# Nanobody substitutions at the surface of a GYD domain protein

The surface covered by this nanobody is a largely helical patch on a GYD domain-containing protein from Nitrosopumilales. Alanines and leucines lie there among polar and charged side chains.

Target sequence: MATYGVYGSHTTEACPLNHKENRMAVIESGPLFKQAAESAGVKVLAQYHSGLEHTFLWVLDAKDAQTIETLMIQTGVTKFNALRIVPVFTFEHVIEICKKMEEQS

Starting nanobody: EVQLVESGGGVVQPGGSLRLSCAASGFTISSYYMHWVRQAPGKGPEWVSSILWFLDSTIYADSVKGRFTISRDNSKNTLYLQMNSLRPEDTALYYCARTSGGQEWGGGPRNNYDYSSQGTLVTVSS

In silico complex, binder last:
């Protein structure tokens, strides 16, 4: 298990605020994402969206990035969003790595 | 030829259980998003549950979550719905459906179905 930042974006034209079909997908299928994720062994830690930038950031725990990619395809997130999947660490983990590096110098 | 044949309906008392089966032929069930849908007397179709084929992810309508379980047996090419703690409001015609290929959202009420079974009646009454 590792933590990932999933950075998504869509065009102004595809935005659920401006596109009825995509808005209905968010209303009807959006609440089901957590169920789909959990049954696939993916834990949803956070989901935040910027309507003005037309982006979102979801923070997920998953086995690997391929599991996240497959989940995003099968849940339909990729239908109107482009995604980047990036491994991330807590700031506490960064501090621990820095301490270990000083021990080895 | 694609066919979906359901079975397992019947009459049960409140709090009881039933298991519905949906045997598929003409396609491999594990390669499609599969769904259970119900229609109560005098109402339109209501999506109940889906199983997503990539990761076997399962999703449920709020009204059945925690009581119903969707599953499949790939060796028998069969979809199941285990219904526990049944209530009178679960009374409906239950049918299984397949998402039309290549364009679906990953289950839920927005799916377009290209094939569905005829349905099996579930009656929950004392």
């Amino acid at each position: 298990m590792a933590t990932y930042g999933v950075y998504g974006s869509h065009t102004t034209e595809a935005c659920p605020l401006n596109h009825k079909e995509n808005r209905m997908a968010v209303i009807e299928s959006g609440p089901l994402f957590k169920q789909a994720a959990e049954s696939a062994g993916v834990k949803v830690l956070a989901q935040y969206h910027s309507g003005l930038e037309h982006t979102f950031l979801w923070v997920l725990d998953a086995k690997d990035a391929q599991t996240i990619e497959t989940l995003m395809i099968q849940t339909g997130v990729t239908k109107f969003n482009a995604l980047r999947i990036v491994p991330v660490f807590t700031f506490e983990h960064v501090i621990e790595i820095c301490k270990k590096m000083e021990e080895q110098s | 030829e694609v066919q979906l044949v359901e079975s397992g309906g019947g009459v049960v008392q409140p709090g009881g259980s039933l298991r519905l089966s949906c045997a598929a032929s003409g396609f491999t069930i594990s390669s499609y998003y599969m769904h259970w849908v119900r229609q109560a007397p005098g109402k339109g179709p209501e999506w109940v549950s889906s199983i997503l084929w990539f990761l076997d992810s399962t999703i449920y309508a709020d009204s059945v979550k925690g009581r119903f379980t969707i599953s499949r047996d790939n060796s028998k090419n069969t979809l199941y719905l285990q219904m526990n703690s049944l209530r009178p409001e679960d009374t409906a015609l239950y049918y299984c459906a397949r998402t039309s290929g290549g364009q679906e959202w990953g289950g839920g009420p927005r799916n377009n179905y290209d094939y569905s079974s005829q349905g099996t009646l579930v009656t929950v009454s004392s």

All structures and binding outcomes here were computed, and none was measured. Residues are numbered sequentially along each chain, not by an antibody scheme. Every substitution was made in the binder, and each round built on the running best. Initially that was the starting nanobody, which could not be placed reliably on the target.

## Round 1: S57W + R110Y

The change was S57W + R110Y, and the predicted hold on the target was looser. Aromatic rings replaced a small CDR2 serine and an arginine late in the chain. Neither design had a dependable placement, so contacts could not explain the loss.

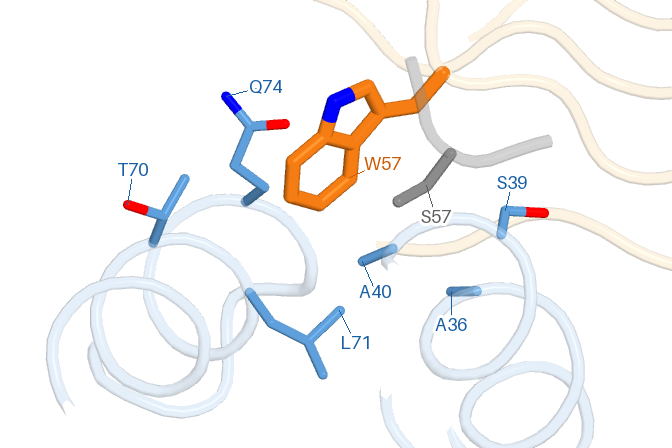
S57W is shown near target A36, S39, L71 and Q74, with the old side chain gray, the new one orange and target residues blue. Dashes in these pictures mark polar contacts in a single prediction; the text goes by what most predictions agree on, which may be fewer bonds.

## Round 2: L55G + P109V

The binder was modified through L55G + P109V, and its computed affinity fell. The pair removed a CDR2 side chain and a proline's backbone constraint. Added flexibility may have been costly, but the interface remained too uncertain to tell.

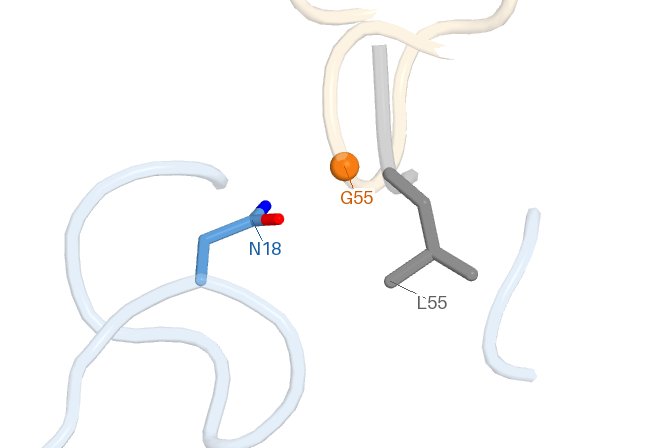
L55G is shown near target N18, with the old binder laid onto the new pose.

## Round 3: L52F

With L52F, the modelled hold on the target loosened. This CDR2 side chain stayed hydrophobic but grew bulkier, and no trustworthy contacts accounted for the result. The starting nanobody remained the running best.

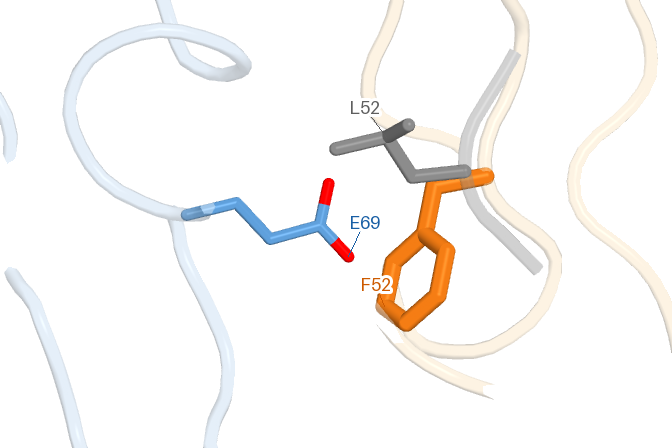
L52F is shown near target E69, with the old binder laid onto the new pose.

## Round 4: F54Q

Against the running best, F54Q won on predicted binding by a wide margin. The binder now took a defined position, with its CDR2 glutamine resting against target T70 and Q74. An amide probably suited these polar helix residues better than a phenyl ring did. F54Q was carried forward.

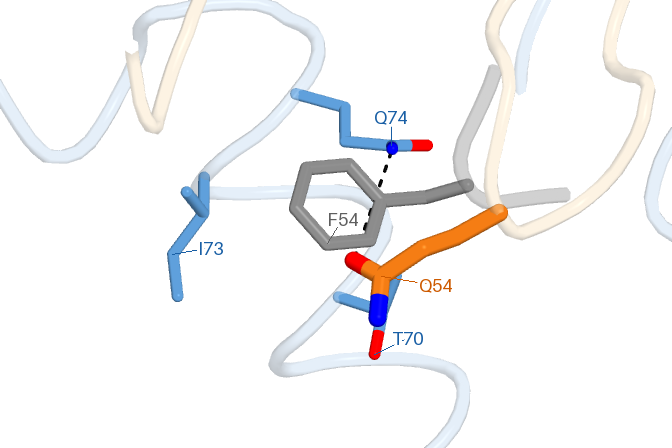
F54Q is shown beside target T70, I73 and Q74.

## Round 5: W53K + W105I

With W53K + W105I, predicted binding suffered greatly. Binder W53, in CDR2, had only grazed target Q74, whereas W105, in a glycine-rich stretch further along, had lain against target G76 and K79. Without these rings, the placement became uncertain again. The fuller contact of W105 made its loss the likelier cause, though this round could not separate the two.

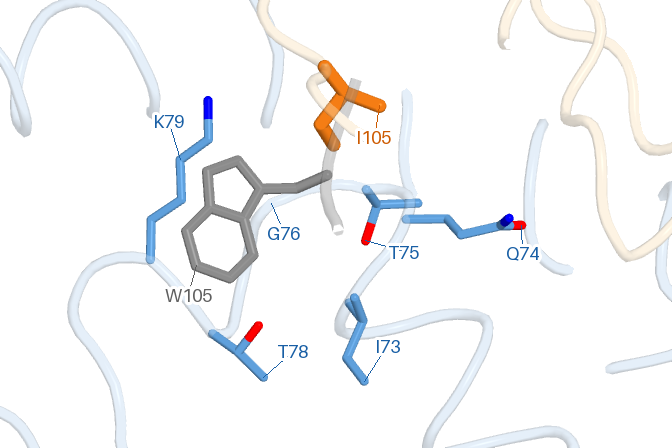
W105I is overlaid on the earlier pose, near target T75, G76 and K79.

## Round 6: W53T

The W53T variant was set against the running best, and its predicted binding was superior. Where tryptophan had merely brushed target Q74, threonine hydrogen-bonded to it through both backbone and side chain. Binder Y33 also gained a hydrogen bond to the Q74 backbone and binder L55 reached target T67, although binder Q54 lost its contact with Q74. A small polar residue apparently let CDR2 fit more closely around the target glutamine. W53T was kept.

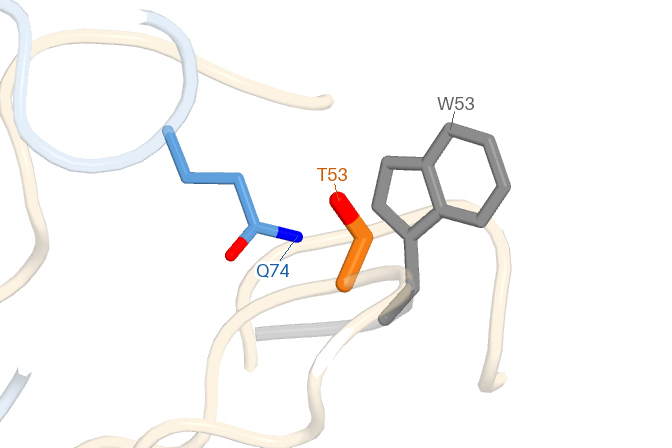
W53T is shown beside target Q74.

## Round 7: W105I

The change was W105I alone, and the expected hold was far looser. The tryptophan had covered target T75, G76 and K79, and with isoleucine the binder had no clear position. Glycine leaves the target backbone exposed, and a broad ring can probably cover such a surface better than a short, branched side chain.

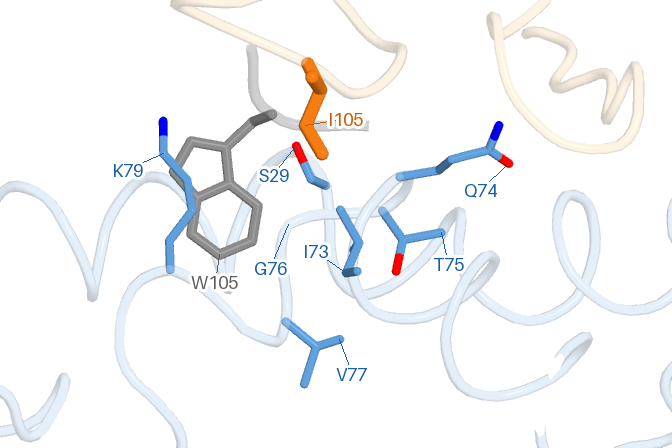
W105I is overlaid on the earlier pose, near target S29, T75, G76 and K79.

## Round 8: I59L + W105I

The binder was modified through I59L + W105I, and its predicted affinity fell sharply. Binder I59, in CDR2, had sat against target L32, Q35 and A36, but the variant's contacts could not be established. Since W105I alone had caused a large loss, the result showed only that leucine at 59 did not rescue it.

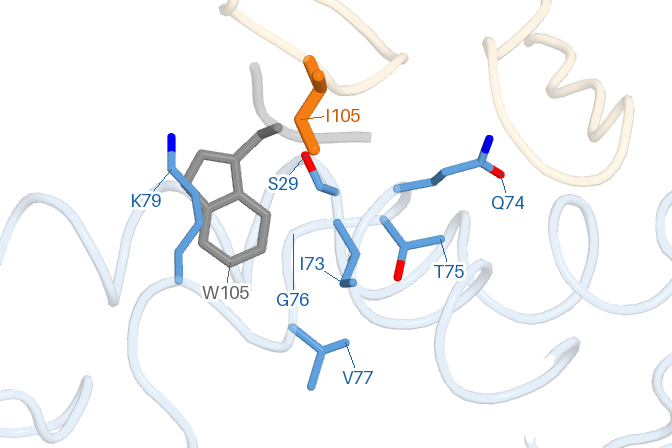
W105I is overlaid on the earlier pose, beside target Q74, T75, G76 and K79.

## Round 9: I59N + W105M

With I59N + W105M, the computed hold loosened greatly, and the binder's placement became unreliable. Asparagine put a polar group where I59 had met target L32 and A36, while methionine offered a flexible chain in place of the ring over target G76. Either could have been responsible.

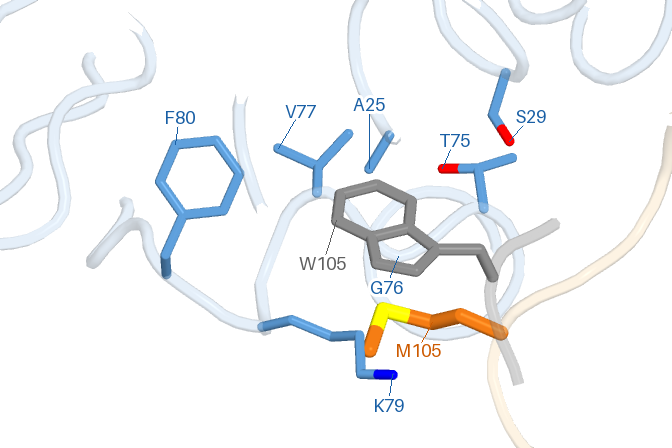
W105M is overlaid on the earlier pose, near target T75, G76, K79 and F80.

## Round 10: L55S + T58L

Against the running best, L55S + T58L lost heavily on predicted binding. In CDR2, L55 had nestled among target A40, T67, T70 and L71, and the T58 backbone had hydrogen-bonded to target S39. The variant could not be positioned with confidence. Losing the leucine's nonpolar surface was a plausible cause, though T58L may have contributed.

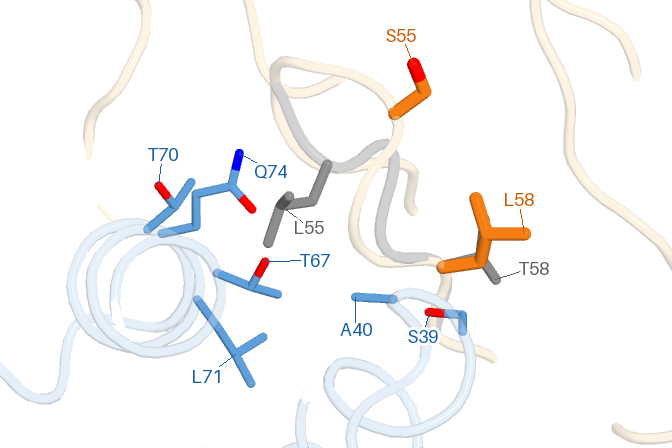
L55S + T58L is overlaid on the earlier pose, near target S39, A40, T67, T70 and L71.

## Round 11: Y33F

With Y33F, predicted binding was essentially unaffected. Removing the hydroxyl from this CDR1 residue broke its hydrogen bond to the backbone of target Q74, but the ring still touched that residue. The bond evidently added little, perhaps because water could replace it. The running best retained Y33.

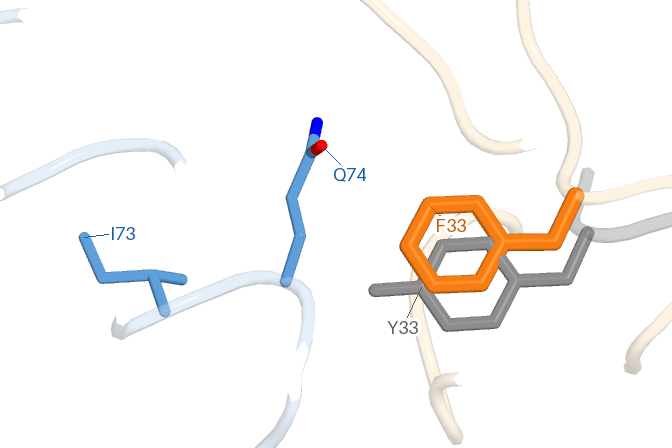
Y33F is shown beside target I73 and Q74.

## Round 12: L55G

The L55G variant was set against the running best, and its modelled binding was far inferior. Glycine left no side chain to fill the space among target A40, T67, T70 and L71, and no dependable arrangement emerged. This single substitution showed that L55 mattered, probably by burying nonpolar surface and perhaps by steadying CDR2.

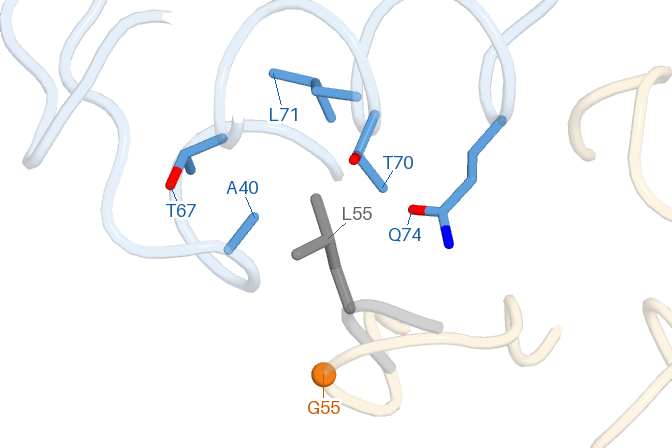
L55G is shown near target A40, T67, T70 and L71.

## Round 13: L55Y + G108N

The change was L55Y + G108N, and the predicted hold was much looser. Tyrosine may have been too large for the leucine's site beside target A40 and L71. Binder G108 had only skimmed target L32, but a side chain there could have crowded the interface or altered the loop. The variant's uncertain placement left both explanations open.

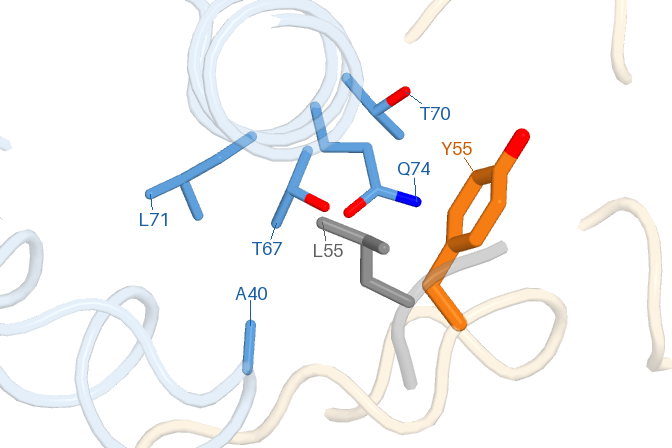
L55Y is overlaid on the earlier pose, near target A40, T67, T70 and L71.

## Round 14: Q54L

The binder was modified through Q54L, and its computed affinity fell. Leucine kept the contact with target T70 and added a backbone hydrogen bond to target Q74. Elsewhere, the backbone of binder R110 bonded to target E28, while binder L55 lost target T67. These mixed changes did not clearly explain the decline, but glutamine had now outperformed both phenylalanine and leucine, suggesting a preference for polarity at 54.

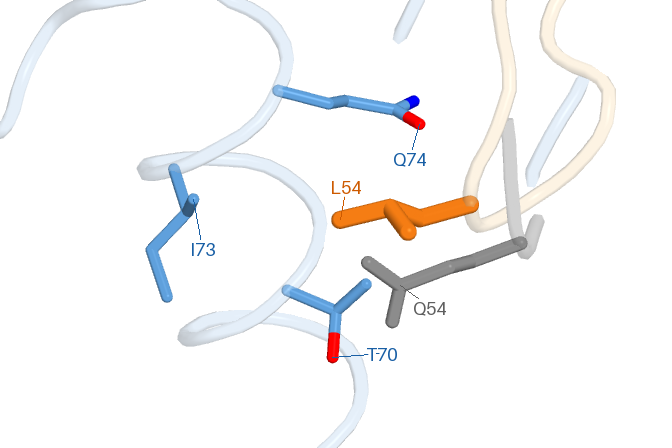
Q54L is shown beside target T70, I73 and Q74.

## Round 15: S57I + W105F

With S57I + W105F, the predicted hold tightened. Binder S57 had touched target A36 and hydrogen-bonded to its backbone. Isoleucine gave up that bond but reached across target A36, A40, L71 and Q74, a largely nonpolar surface suited to an aliphatic side chain. The ring at 105 left target G76 and K79, kept T75 and met S29, L32 and A36, while its backbone bonded to S29.

Binder Q54 regained target Q74 and formed a backbone hydrogen bond to it, and the T58 side chain bonded to target S39. Meanwhile, binder L55 lost target T67 and L71, and I59 lost target L32. Better hydrophobic coverage probably outweighed these losses, though neither substitution could be credited alone. Both were carried forward.

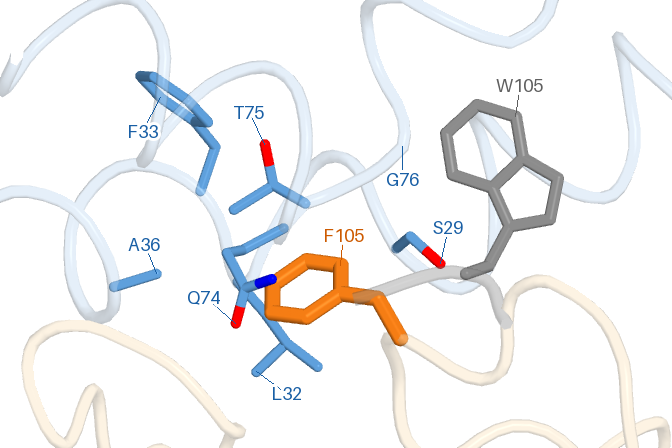
W105F is shown among target S29, L32, A36, T75 and G76.

## Round 16: T58L

Against the running best, T58L lost on predicted binding. The backbone hydrogen bond to target S39 survived, but leucine had no hydroxyl to maintain the side-chain bond. Binder Q54 also parted from target Q74. A new contact between binder P109 and target E28 apparently did not make up for these losses, and T58 stayed.

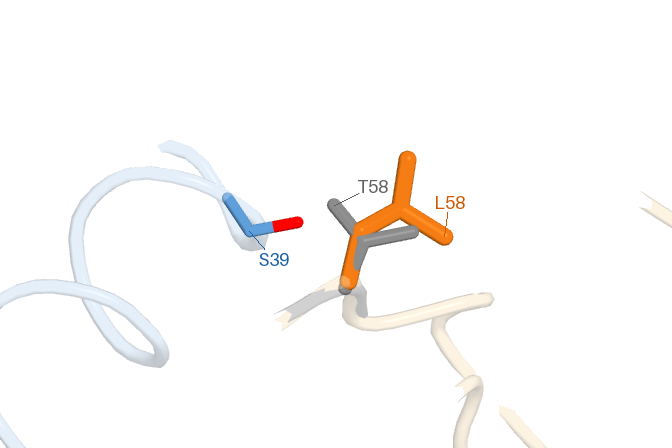
T58L is shown beside target S39.

## Round 17: E104F

With E104F, computed binding stayed about the same. The CDR3 glutamate had made no lasting contact, whereas phenylalanine touched target A25 and K79. The added contact brought no clear benefit, perhaps because it lay at the rim of the site, and the substitution was not kept.

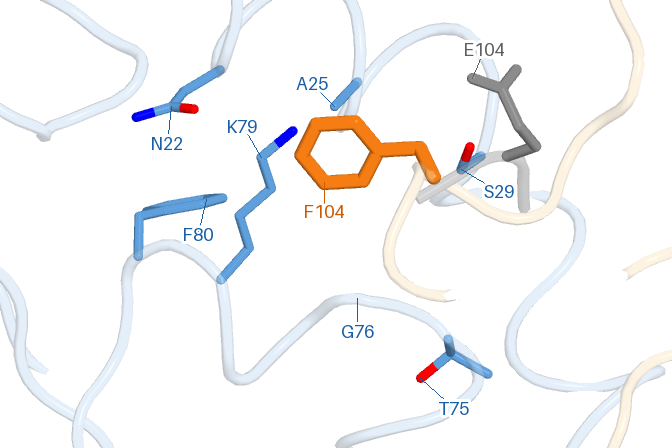
E104F is shown near target A25, S29, K79 and F80.

## The overall best design

The best design came from round 15 and carried W53T + F54Q + S57I + W105F. Its predicted binding far exceeded that of the starting nanobody, and its interface was modelled with confidence.

Final sequence: EVQLVESGGGVVQPGGSLRLSCAASGFTISSYYMHWVRQAPGKGPEWVSSILTQLDITIYADSVKGRFTISRDNSKNTLYLQMNSLRPEDTALYYCARTSGGQEFGGGPRNNYDYSSQGTLVTVSS

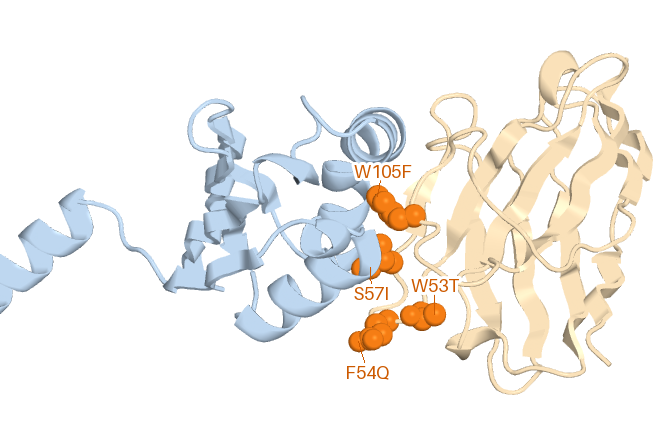
The final complex shows the target in pale blue and the binder in pale orange, with side chains that differ from the start as orange spheres.

## What this target wants from a binder

The predictions favor a CDR2 that matches polar and nonpolar patches in turn. Binder T53 and Q54 suit the region around target Q74, and T58 supplies a hydroxyl for target S39. Aliphatic side chains at 55, 57 and 59 cover the surface around target A36, A40 and L71, with the clearest evidence for L55. Position 105 favors an aromatic ring, either tryptophan or, alongside I57, phenylalanine. In the final model, binder Y60 and K65 add support at target Q35, and R110 forms a salt bridge with target E28.

The predictions argue against tryptophan at 53, phenylalanine at 52, hydrophobic replacements at 54 or 58, glycine at 55 and isoleucine at 105. They are largely indifferent to the hydroxyl of Y33 and to an added ring at 104.